Designing a minibinder against a bacterial DUF6504 protein

The target is a bacterial protein containing a DUF6504 domain, and the sequence used here may be just one domain of it.

Target sequence: MTRLWTAGQEIRVQRDAHGKLLKFTWQGRTHPIQKVRQRWQVDADWWSEEGRVFREYFAVTTTDGLLCVLYFDFLDEQWYIAKCYD

The binder is a helical protein of 93 residues, starting from this sequence: SEEEEIREAIKKLLELTEELLYKLREEGMSDEEVKNIFMQELDKLKKEYANSAKAKKLVKNIERIIENAKSGDDDGFEFVLEHIRDLLQERLQ

Structure prediction before any mutation:
Amino acid sequence: MTRLWTAGQEIRVQRDAHGKLLKFTWQGRTHPIQKVRQRWQVDADWWSEEGRVFREYFAVTTTDGLLCVLYFDFLDEQWYIAKCYD
Amino acid sequence: SEEEEIREAIKKLLELTEELLYKLREEGMSDEEVKNIFMQELDKLKKEYANSAKAKKLVKNIERIIENAKSGDDDGFEFVLEHIRDLLQERLQ
Repeated sequence: MTRLWTAGQEIRVQRDAHGKLLKFTWQGRTHPIQKVRQRWQVDADWWSEEGRVFREYFAVTTTDGLLCVLYFDFLDEQWYIAKCYD
Repeated sequence: SEEEEIREAIKKLLELTEELLYKLREEGMSDEEVKNIFMQELDKLKKEYANSAKAKKLVKNIERIIENAKSGDDDGFEFVLEHIRDLLQERLQ
């Protein structure tokens, strides 16, 4: 699943006291985060009010070998996984 | 029409994004060089669509994503480009 506009699956993310991403839990498994490769924000007020997107995305690697894109949605204050590379 | 102009802008942005993804992945262009080229082309598109509020807003939204992207430990701008490509593909429909 590689679509970024499709609603992601909700995940839980643990952070340290300084806000650093430590791990996330997805499909009952916990994945310790190794590196953040890239972060970016989308704050877009498109053509309709229902089209507003305000999210911060993180491309991360995990110690157990995943490469994933996670995001925090500022509008509902929840974390999601948008996609996981094979 | 305004809708036709927006579709034109999306197609131009998509073509640019796909070209830059190719240069990054296949031709070994650096993240910094790709980002600089993208920003230069976005400046041209902002001028081209100066009189179209929605198309100009689209171009500015893409520019803001690129300006605010931050590298981590390794290069990763390809993930930003993939995101933009997917966004534009969805908007084209």

The site consists mainly of target strands, especially Lys35 through Ala44, with Tyr57, Ala59, Leu67 and Lys83 nearby. Target loops add Asp45, Trp46, Trp47 and Tyr85. The binder meets this surface mostly through helices 3 and 4 and the loop between them.

All structures here are computed, and every outcome reflects a prediction of interface quality, with no affinity measured. Each step changes the binder and compares it with the reference, the best design so far, which is initially the starting sequence. Residues belong to the binder unless marked as the target's.

1. Asp75 to Glu, in the loop between helices 3 and 4, leaves computed binding about the same. Either residue hydrogen-bonds to target Arg37 through its backbone, which probably explains why a longer side chain matters little. The reference stays as it is.

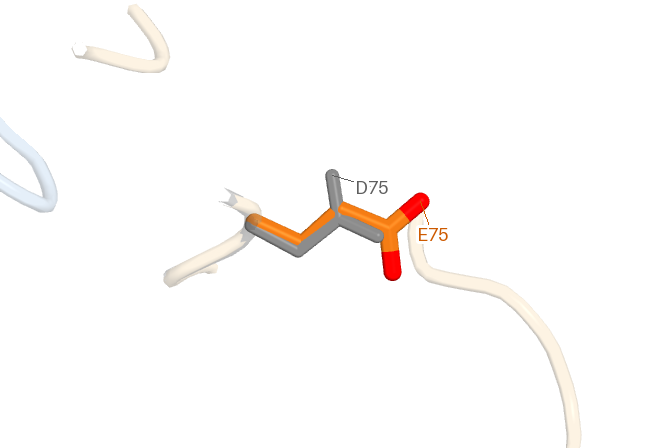
Asp75 to Glu, with no target residue near enough to draw; close-ups show old side chains in gray, new ones in orange and target residues in blue. The close-ups each come from a single predicted structure, whose polar contacts are dashed; the text counts only contacts that most of the models share.

2. Ile6 to Leu, Phe79 to Leu, His83 to Asn and Arg91 to Lys together give a design predicted to bind more weakly. In helix 4, Phe79 lies against target Arg37, Trp40, Ala59, Leu67 and Tyr85, whereas leucine keeps only Leu67 and Tyr85. Positions 6 and 91 both lose their hold on target Trp47, although Asn83 adds a hydrogen bond to target Trp40. Reduced packing is a plausible cause, but no single change can be blamed.

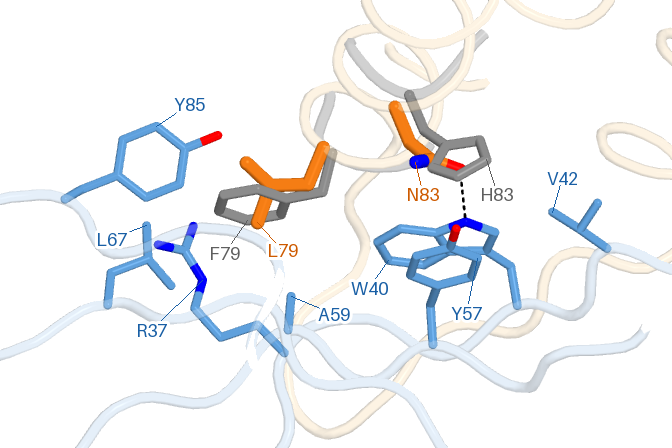
Phe79 to Leu and His83 to Asn, among target Arg37, Trp40, Tyr57, Ala59, Leu67 and Tyr85.

3. With Lys57 to Tyr, in helix 3, computed binding holds roughly level. Lysine forms a salt bridge with target Asp45 and a hydrogen bond to its backbone, while tyrosine rests against target Trp46 instead. Aromatic packing may offset the lost polar contacts. The change is not kept.

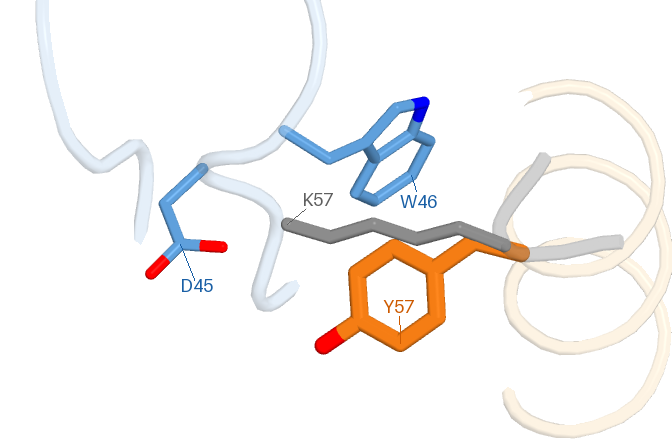
Lys57 to Tyr, beside target Asp45 and Trp46.

4. Phe79 to Leu, now alone, sends computed binding down. Leucine still reaches target Trp40, Ala59, Leu67 and Tyr85, but both it and Asp74 lose their packing against target Arg37. A broad, flat ring probably fills this hollow better than a smaller branched chain.

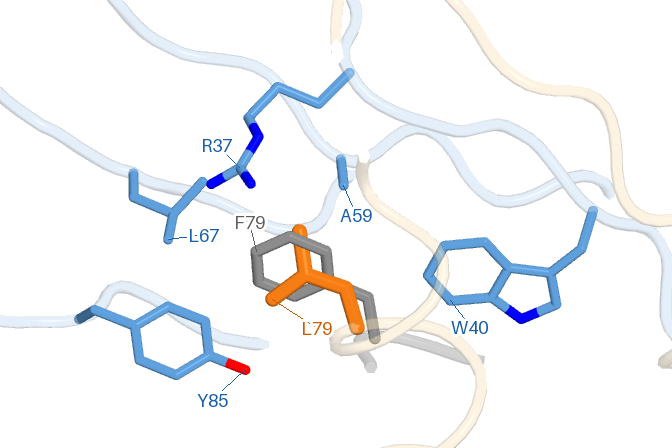
Phe79 to Leu, surrounded by target Arg37, Trp40, Ala59, Leu67 and Tyr85.

5. After Phe79 to Asp, the design is predicted to bind more weakly. Aspartate makes a salt bridge with target Arg37 but no longer reaches target Leu67 or Tyr85, and Glu82 loses its salt bridge with target Lys83. The new charge pair apparently cannot repay the lost nonpolar contact.

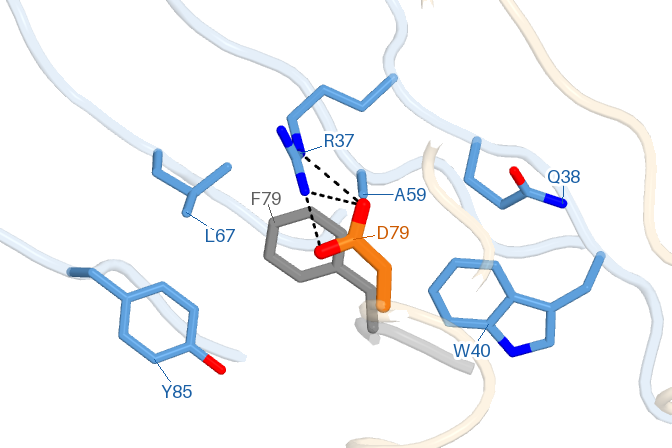
Phe79 to Asp, with target Arg37, Trp40, Ala59, Leu67 and Tyr85.

6. Computed binding goes down with Glu82 to Leu, in helix 4. Glutamate pairs with target Lys83 and both hydrogen-bonds to and lies against target Tyr85. Leucine can make neither polar interaction and only grazes the tyrosine, suggesting that this spot needs a polar partner.

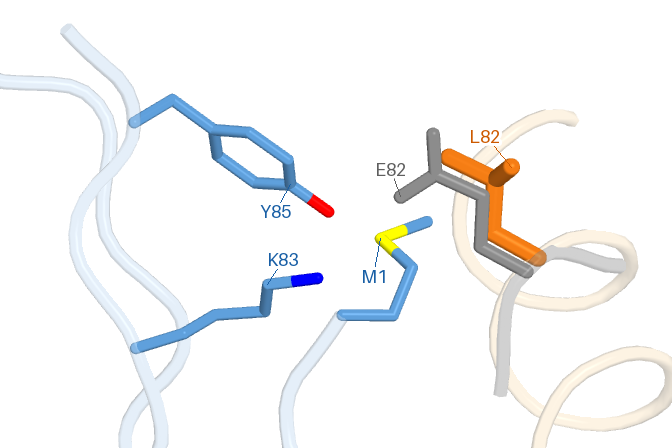
Glu82 to Leu, near target Lys83 and Tyr85.

7. Asn61 to Ser, Asp75 to Trp, Gly76 to Ser and Glu82 to Trp are made together, and the design is predicted to bind far more weakly. In the reference, Asn61 meets target Ala44 and Trp46, positions 75 and 76 sit by target Arg37, and Glu82 pairs with target Lys83. The variant cannot be placed reliably on the target, so its contacts offer no explanation.

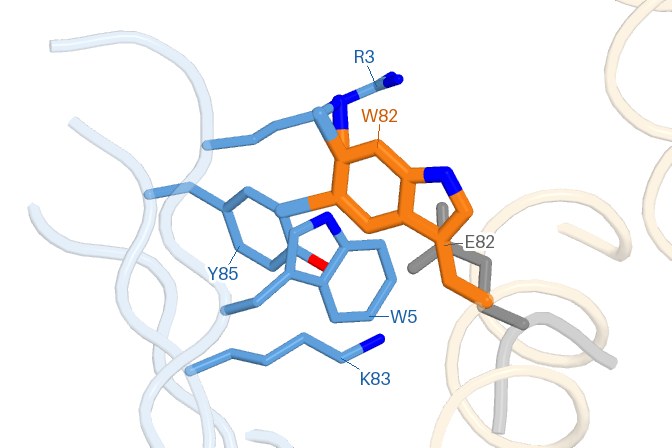
Glu82 to Trp, with target Arg3, Trp5, Lys83 and Tyr85.

8. Combining Phe79 to Arg, Glu82 to Asp, Leu87 to Val and Glu90 to Arg, all in helix 4, sends computed binding sharply down. The changes put a charge in place of the Phe79 ring, shorten the acid facing target Lys83 and alter the residues lying against target Trp5. Losing the ring is a reasonable suspect, but the modelled arrangement is too uncertain to tell.

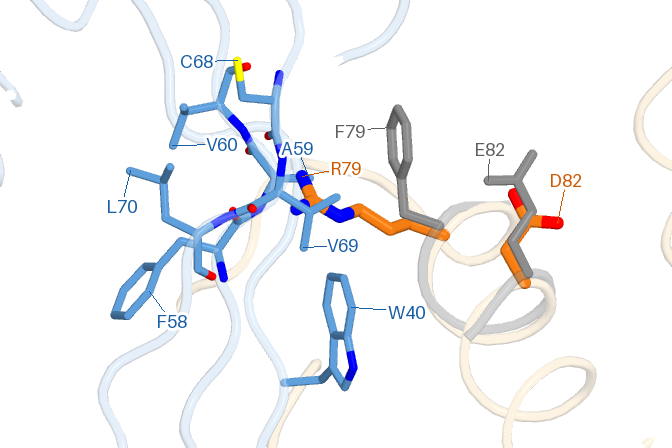
Phe79 to Arg and Glu82 to Asp, overlaid on the earlier design's pose, with target Trp40, Ala59 and Val69.

9. With Lys70 to Ser, in the loop after helix 3, the design is predicted to bind more tightly. The backbone hydrogen bonds to target Gln38 and Arg39 remain. Lysine's side-chain contact with that arginine disappears, and Ala69 settles against target Trp40. Removing a long positive side chain from beside another may help the loop fit. This design becomes the reference.

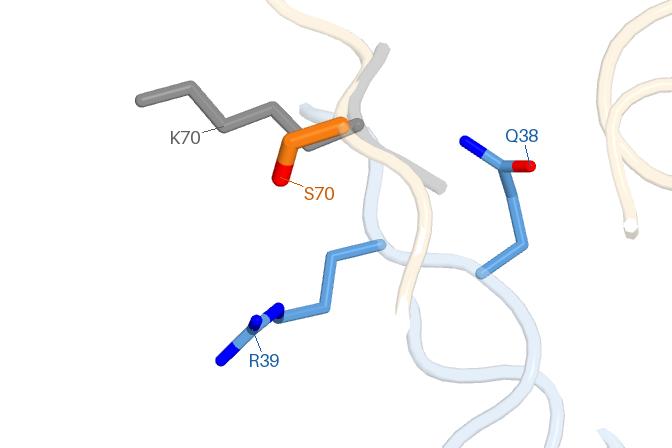
Lys70 to Ser, beside target Gln38 and Arg39.

10. Gly72 to Ala, Asp74 to Glu, Glu82 to Tyr and Glu90 to Arg jointly bring computed binding down. The loop loses backbone hydrogen bonds to target Val36 and Arg37, and the salt bridge to target Lys35 passes from position 74 to Asp73. Tyr82 gives up the polar contacts with target Lys83 and Tyr85, while Arg90 only brushes target Trp5. Either the loop or position 82 could account for the decline.

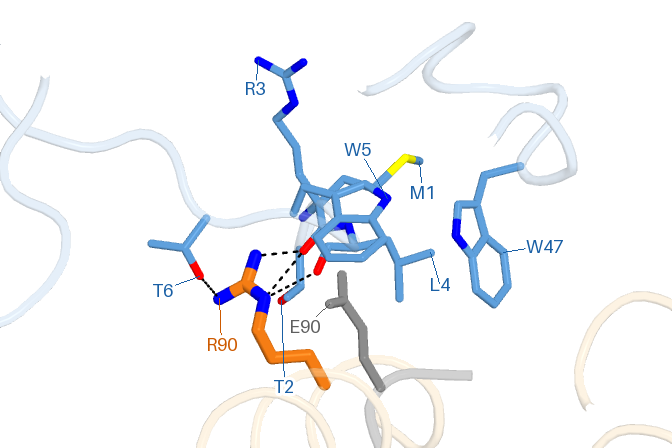
Glu90 to Arg, near target Leu4, Trp5 and Trp47.

11. Phe79 to Leu, this time alongside Ser70, is predicted to bind far more weakly. Leucine retains only target Trp40 and Tyr85. The loop also rearranges: Ala69 leaves target Trp40 and Asp73 loses its hydrogen bonds to target Val36, though new salt bridges form with target Lys35 and Arg37. The ring may therefore help position the neighbouring loop.

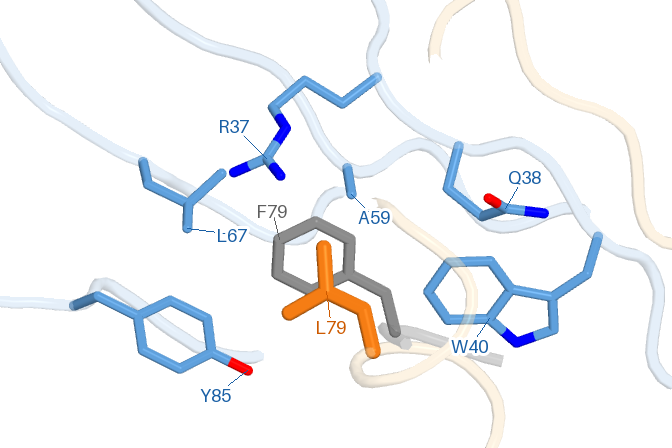
Phe79 to Leu in the Ser70 design, with target Arg37, Trp40, Ala59, Leu67 and Tyr85.

12. Asn61 to Lys, in helix 3, makes computed binding drop steeply. Asparagine lies against target Trp46, whereas lysine hydrogen-bonds to the backbone of target Asp43. Elsewhere, Arg85 comes close to the like-charged target Lys83. Lost packing and repulsion may both contribute, though they do not clearly explain so large a fall.

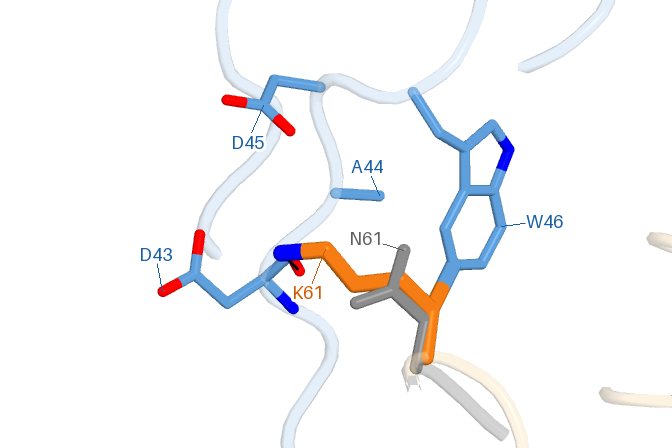
Asn61 to Lys, beside target Asp43, Ala44, Asp45 and Trp46.

13. A design carrying Lys57 to Arg, Ala69 to Met, Val80 to Tyr and His83 to Ser is predicted to bind much more weakly. In the reference, Lys57 pairs with target Asp45, and the other three all touch target Trp40. Larger side chains at 69 and 80 could crowd that tryptophan, but no dependable model of the complex emerges to confirm it.

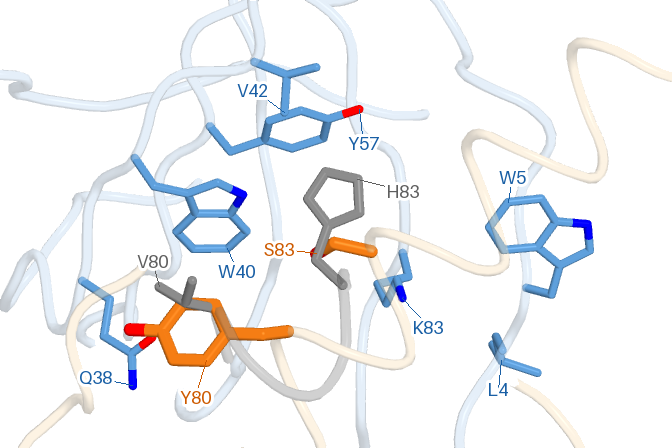
His83 to Ser and Val80 to Tyr, with target Trp5, Gln38, Trp40 and Tyr57.

14. Ala69 to Glu, in the loop, lowers computed binding. Glutamate keeps the contact with target Trp40 and adds a hydrogen bond to target Gln38. However, His83 loses its hydrogen bond to that tryptophan, and Arg85 approaches target Lys83. A larger residue here may disturb its neighbours more than it helps.

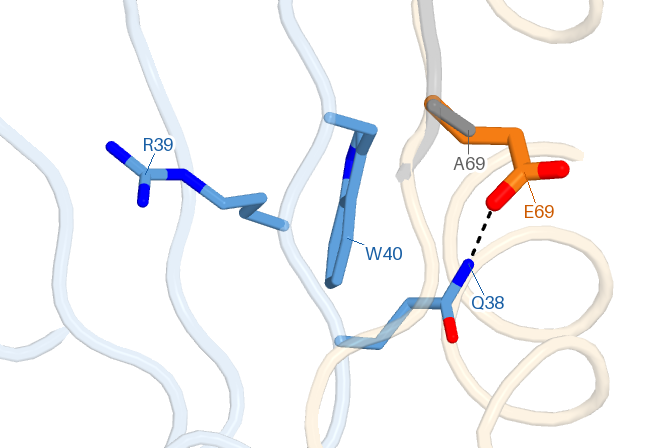
Ala69 to Glu, next to target Gln38, Arg39 and Trp40.

15. Computed binding goes far down with Phe79 to Met. Methionine reaches target Ala59, Leu67 and Tyr85 but not Arg37 or Trp40, and the loop loses backbone hydrogen bonds to target Arg37 and Gln38. As with leucine, new salt bridges from Asp73 and Asp75 do not make up the difference. Being hydrophobic is apparently not enough without the ring's shape.

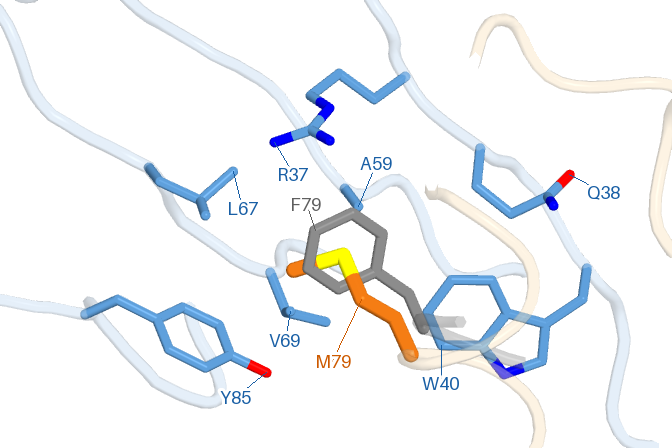
Phe79 to Met, among target Arg37, Trp40, Ala59, Leu67 and Tyr85.

16. Lys54 to Met, Asn68 to Ser, Asp75 to Glu and His83 to Asn together yield a design predicted to bind more tightly. In helix 3, Met54 meets target Trp46 where lysine had no lasting contact, and Ser68 hydrogen-bonds to the backbone of target Gln41, which asparagine only skimmed. Glu75 keeps the backbone bond to target Arg37, and Asn83 preserves histidine's contacts with target Trp40 and Tyr57. The new helix 3 contacts may explain the gain, but neither is tested alone. All four changes enter the reference.

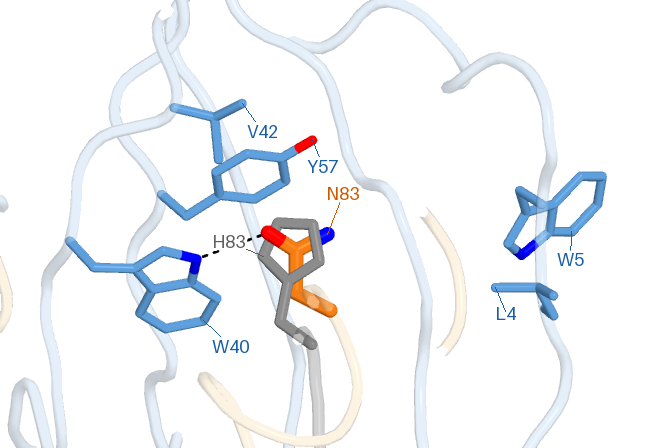
His83 to Asn, with target Trp5, Trp40, Val42 and Tyr57.

17. With Ile65 to Val, Ala69 to Gln, Gly76 to Leu and Asn83 to Val, computed binding falls a long way. Val65 still touches target Val42, while Gln69 and Leu76 press against target Gln38 and Arg37, respectively. Target Arg37 loses its hydrogen bonds with Gly72 and Glu75 and its contact with Phe79, and Val83 cannot hydrogen-bond to target Trp40. Added bulk may displace the loop, although the effects cannot be separated.

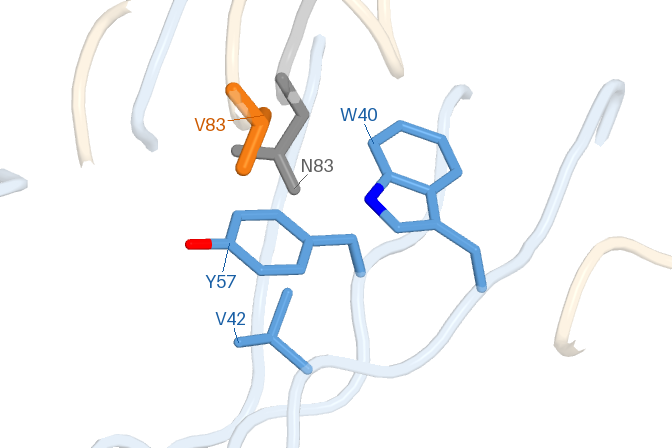
Asn83 to Val, beside target Trp40, Val42 and Tyr57.

18. Phe77 to Trp, in helix 4, is predicted to bind far more weakly. Phenylalanine makes only slight contact with target Gln38, and tryptophan has no consistent partner, yet the whole binder shifts. Helix 1 gains contact with target Trp47, while Leu58, Ile65 and Ser68 lose target Trp46, Val42 and Gln41, respectively. The larger ring may act indirectly, by altering the binder's own packing.

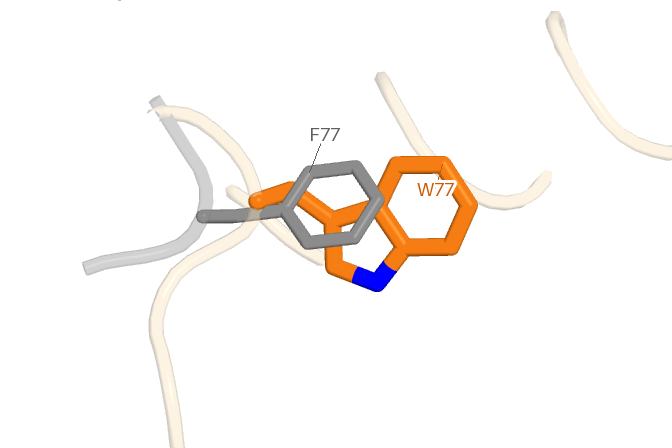
Phe77 to Trp, with the old binder overlaid on the new pose and no target residue near enough to draw.

19. Ile6 to Arg, in helix 1, sends computed binding up. Isoleucine has no persistent target contact in the current reference, whereas arginine lies against target Trp47. Its long, positively charged side chain is generally well suited to an aromatic ring. Ser70 also gains hydrogen bonds to target Gln38 and Arg39, while Gly72 loses its bond to target Arg37. This design becomes the reference.

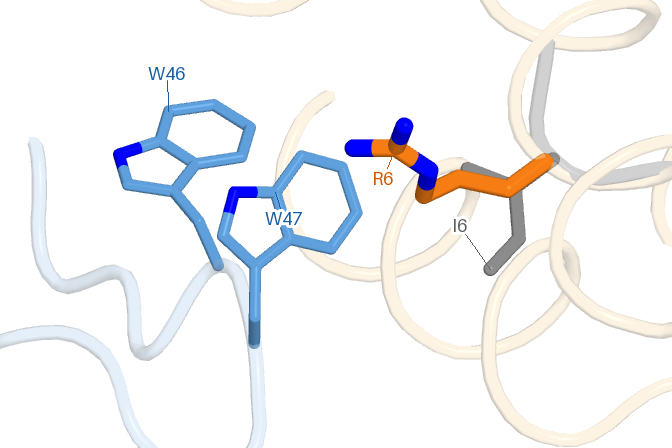
Ile6 to Arg, near target Trp46 and Trp47.

The design from step 19 is the best overall. It carries Ile6 to Arg, Lys54 to Met, Asn68 to Ser, Lys70 to Ser, Asp75 to Glu and His83 to Asn. Its interface is modelled with confidence, and it is predicted to bind far more tightly than the starting design.

Final sequence: SEEEERREAIKKLLELTEELLYKLREEGMSDEEVKNIFMQELDKLKKEYANSAMAKKLVKNIERIIESASSGDDEGFEFVLENIRDLLQERLQ

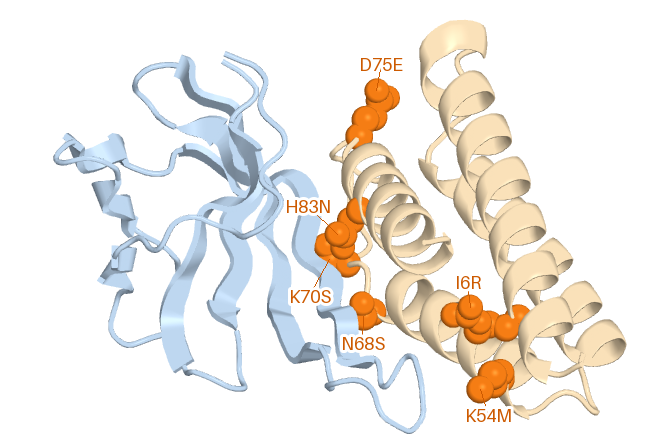
The whole final complex, with the target in pale blue, the binder in pale orange and side chains that differ from the start as orange spheres.

For this target, the predictions favor phenylalanine at binder position 79, nestled among target Arg37, Trp40, Ala59, Leu67 and Tyr85, and glutamate at 82, facing target Lys83 and Tyr85. Position 83 accommodates histidine or asparagine, either of which can hydrogen-bond to target Trp40. Along the target strand from Arg37 to Gln41, they favor small residues and backbone hydrogen bonds: serine at 70, alanine at 69 and, on evidence from a combined step, serine at 68. Near target Trp46 and Trp47, they favor side chains that lie against the rings, notably arginine at 6 and asparagine at 61, while positions 57 and 75 allow some latitude.

The predictions argue against exchanging the Phe79 ring for an aliphatic or charged side chain, putting leucine at 82 or lysine at 61, and enlarging Ala69 or Phe77. In these models, an extra salt bridge or hydrogen bond often fails to compensate for disturbing the packing and backbone contacts already in place.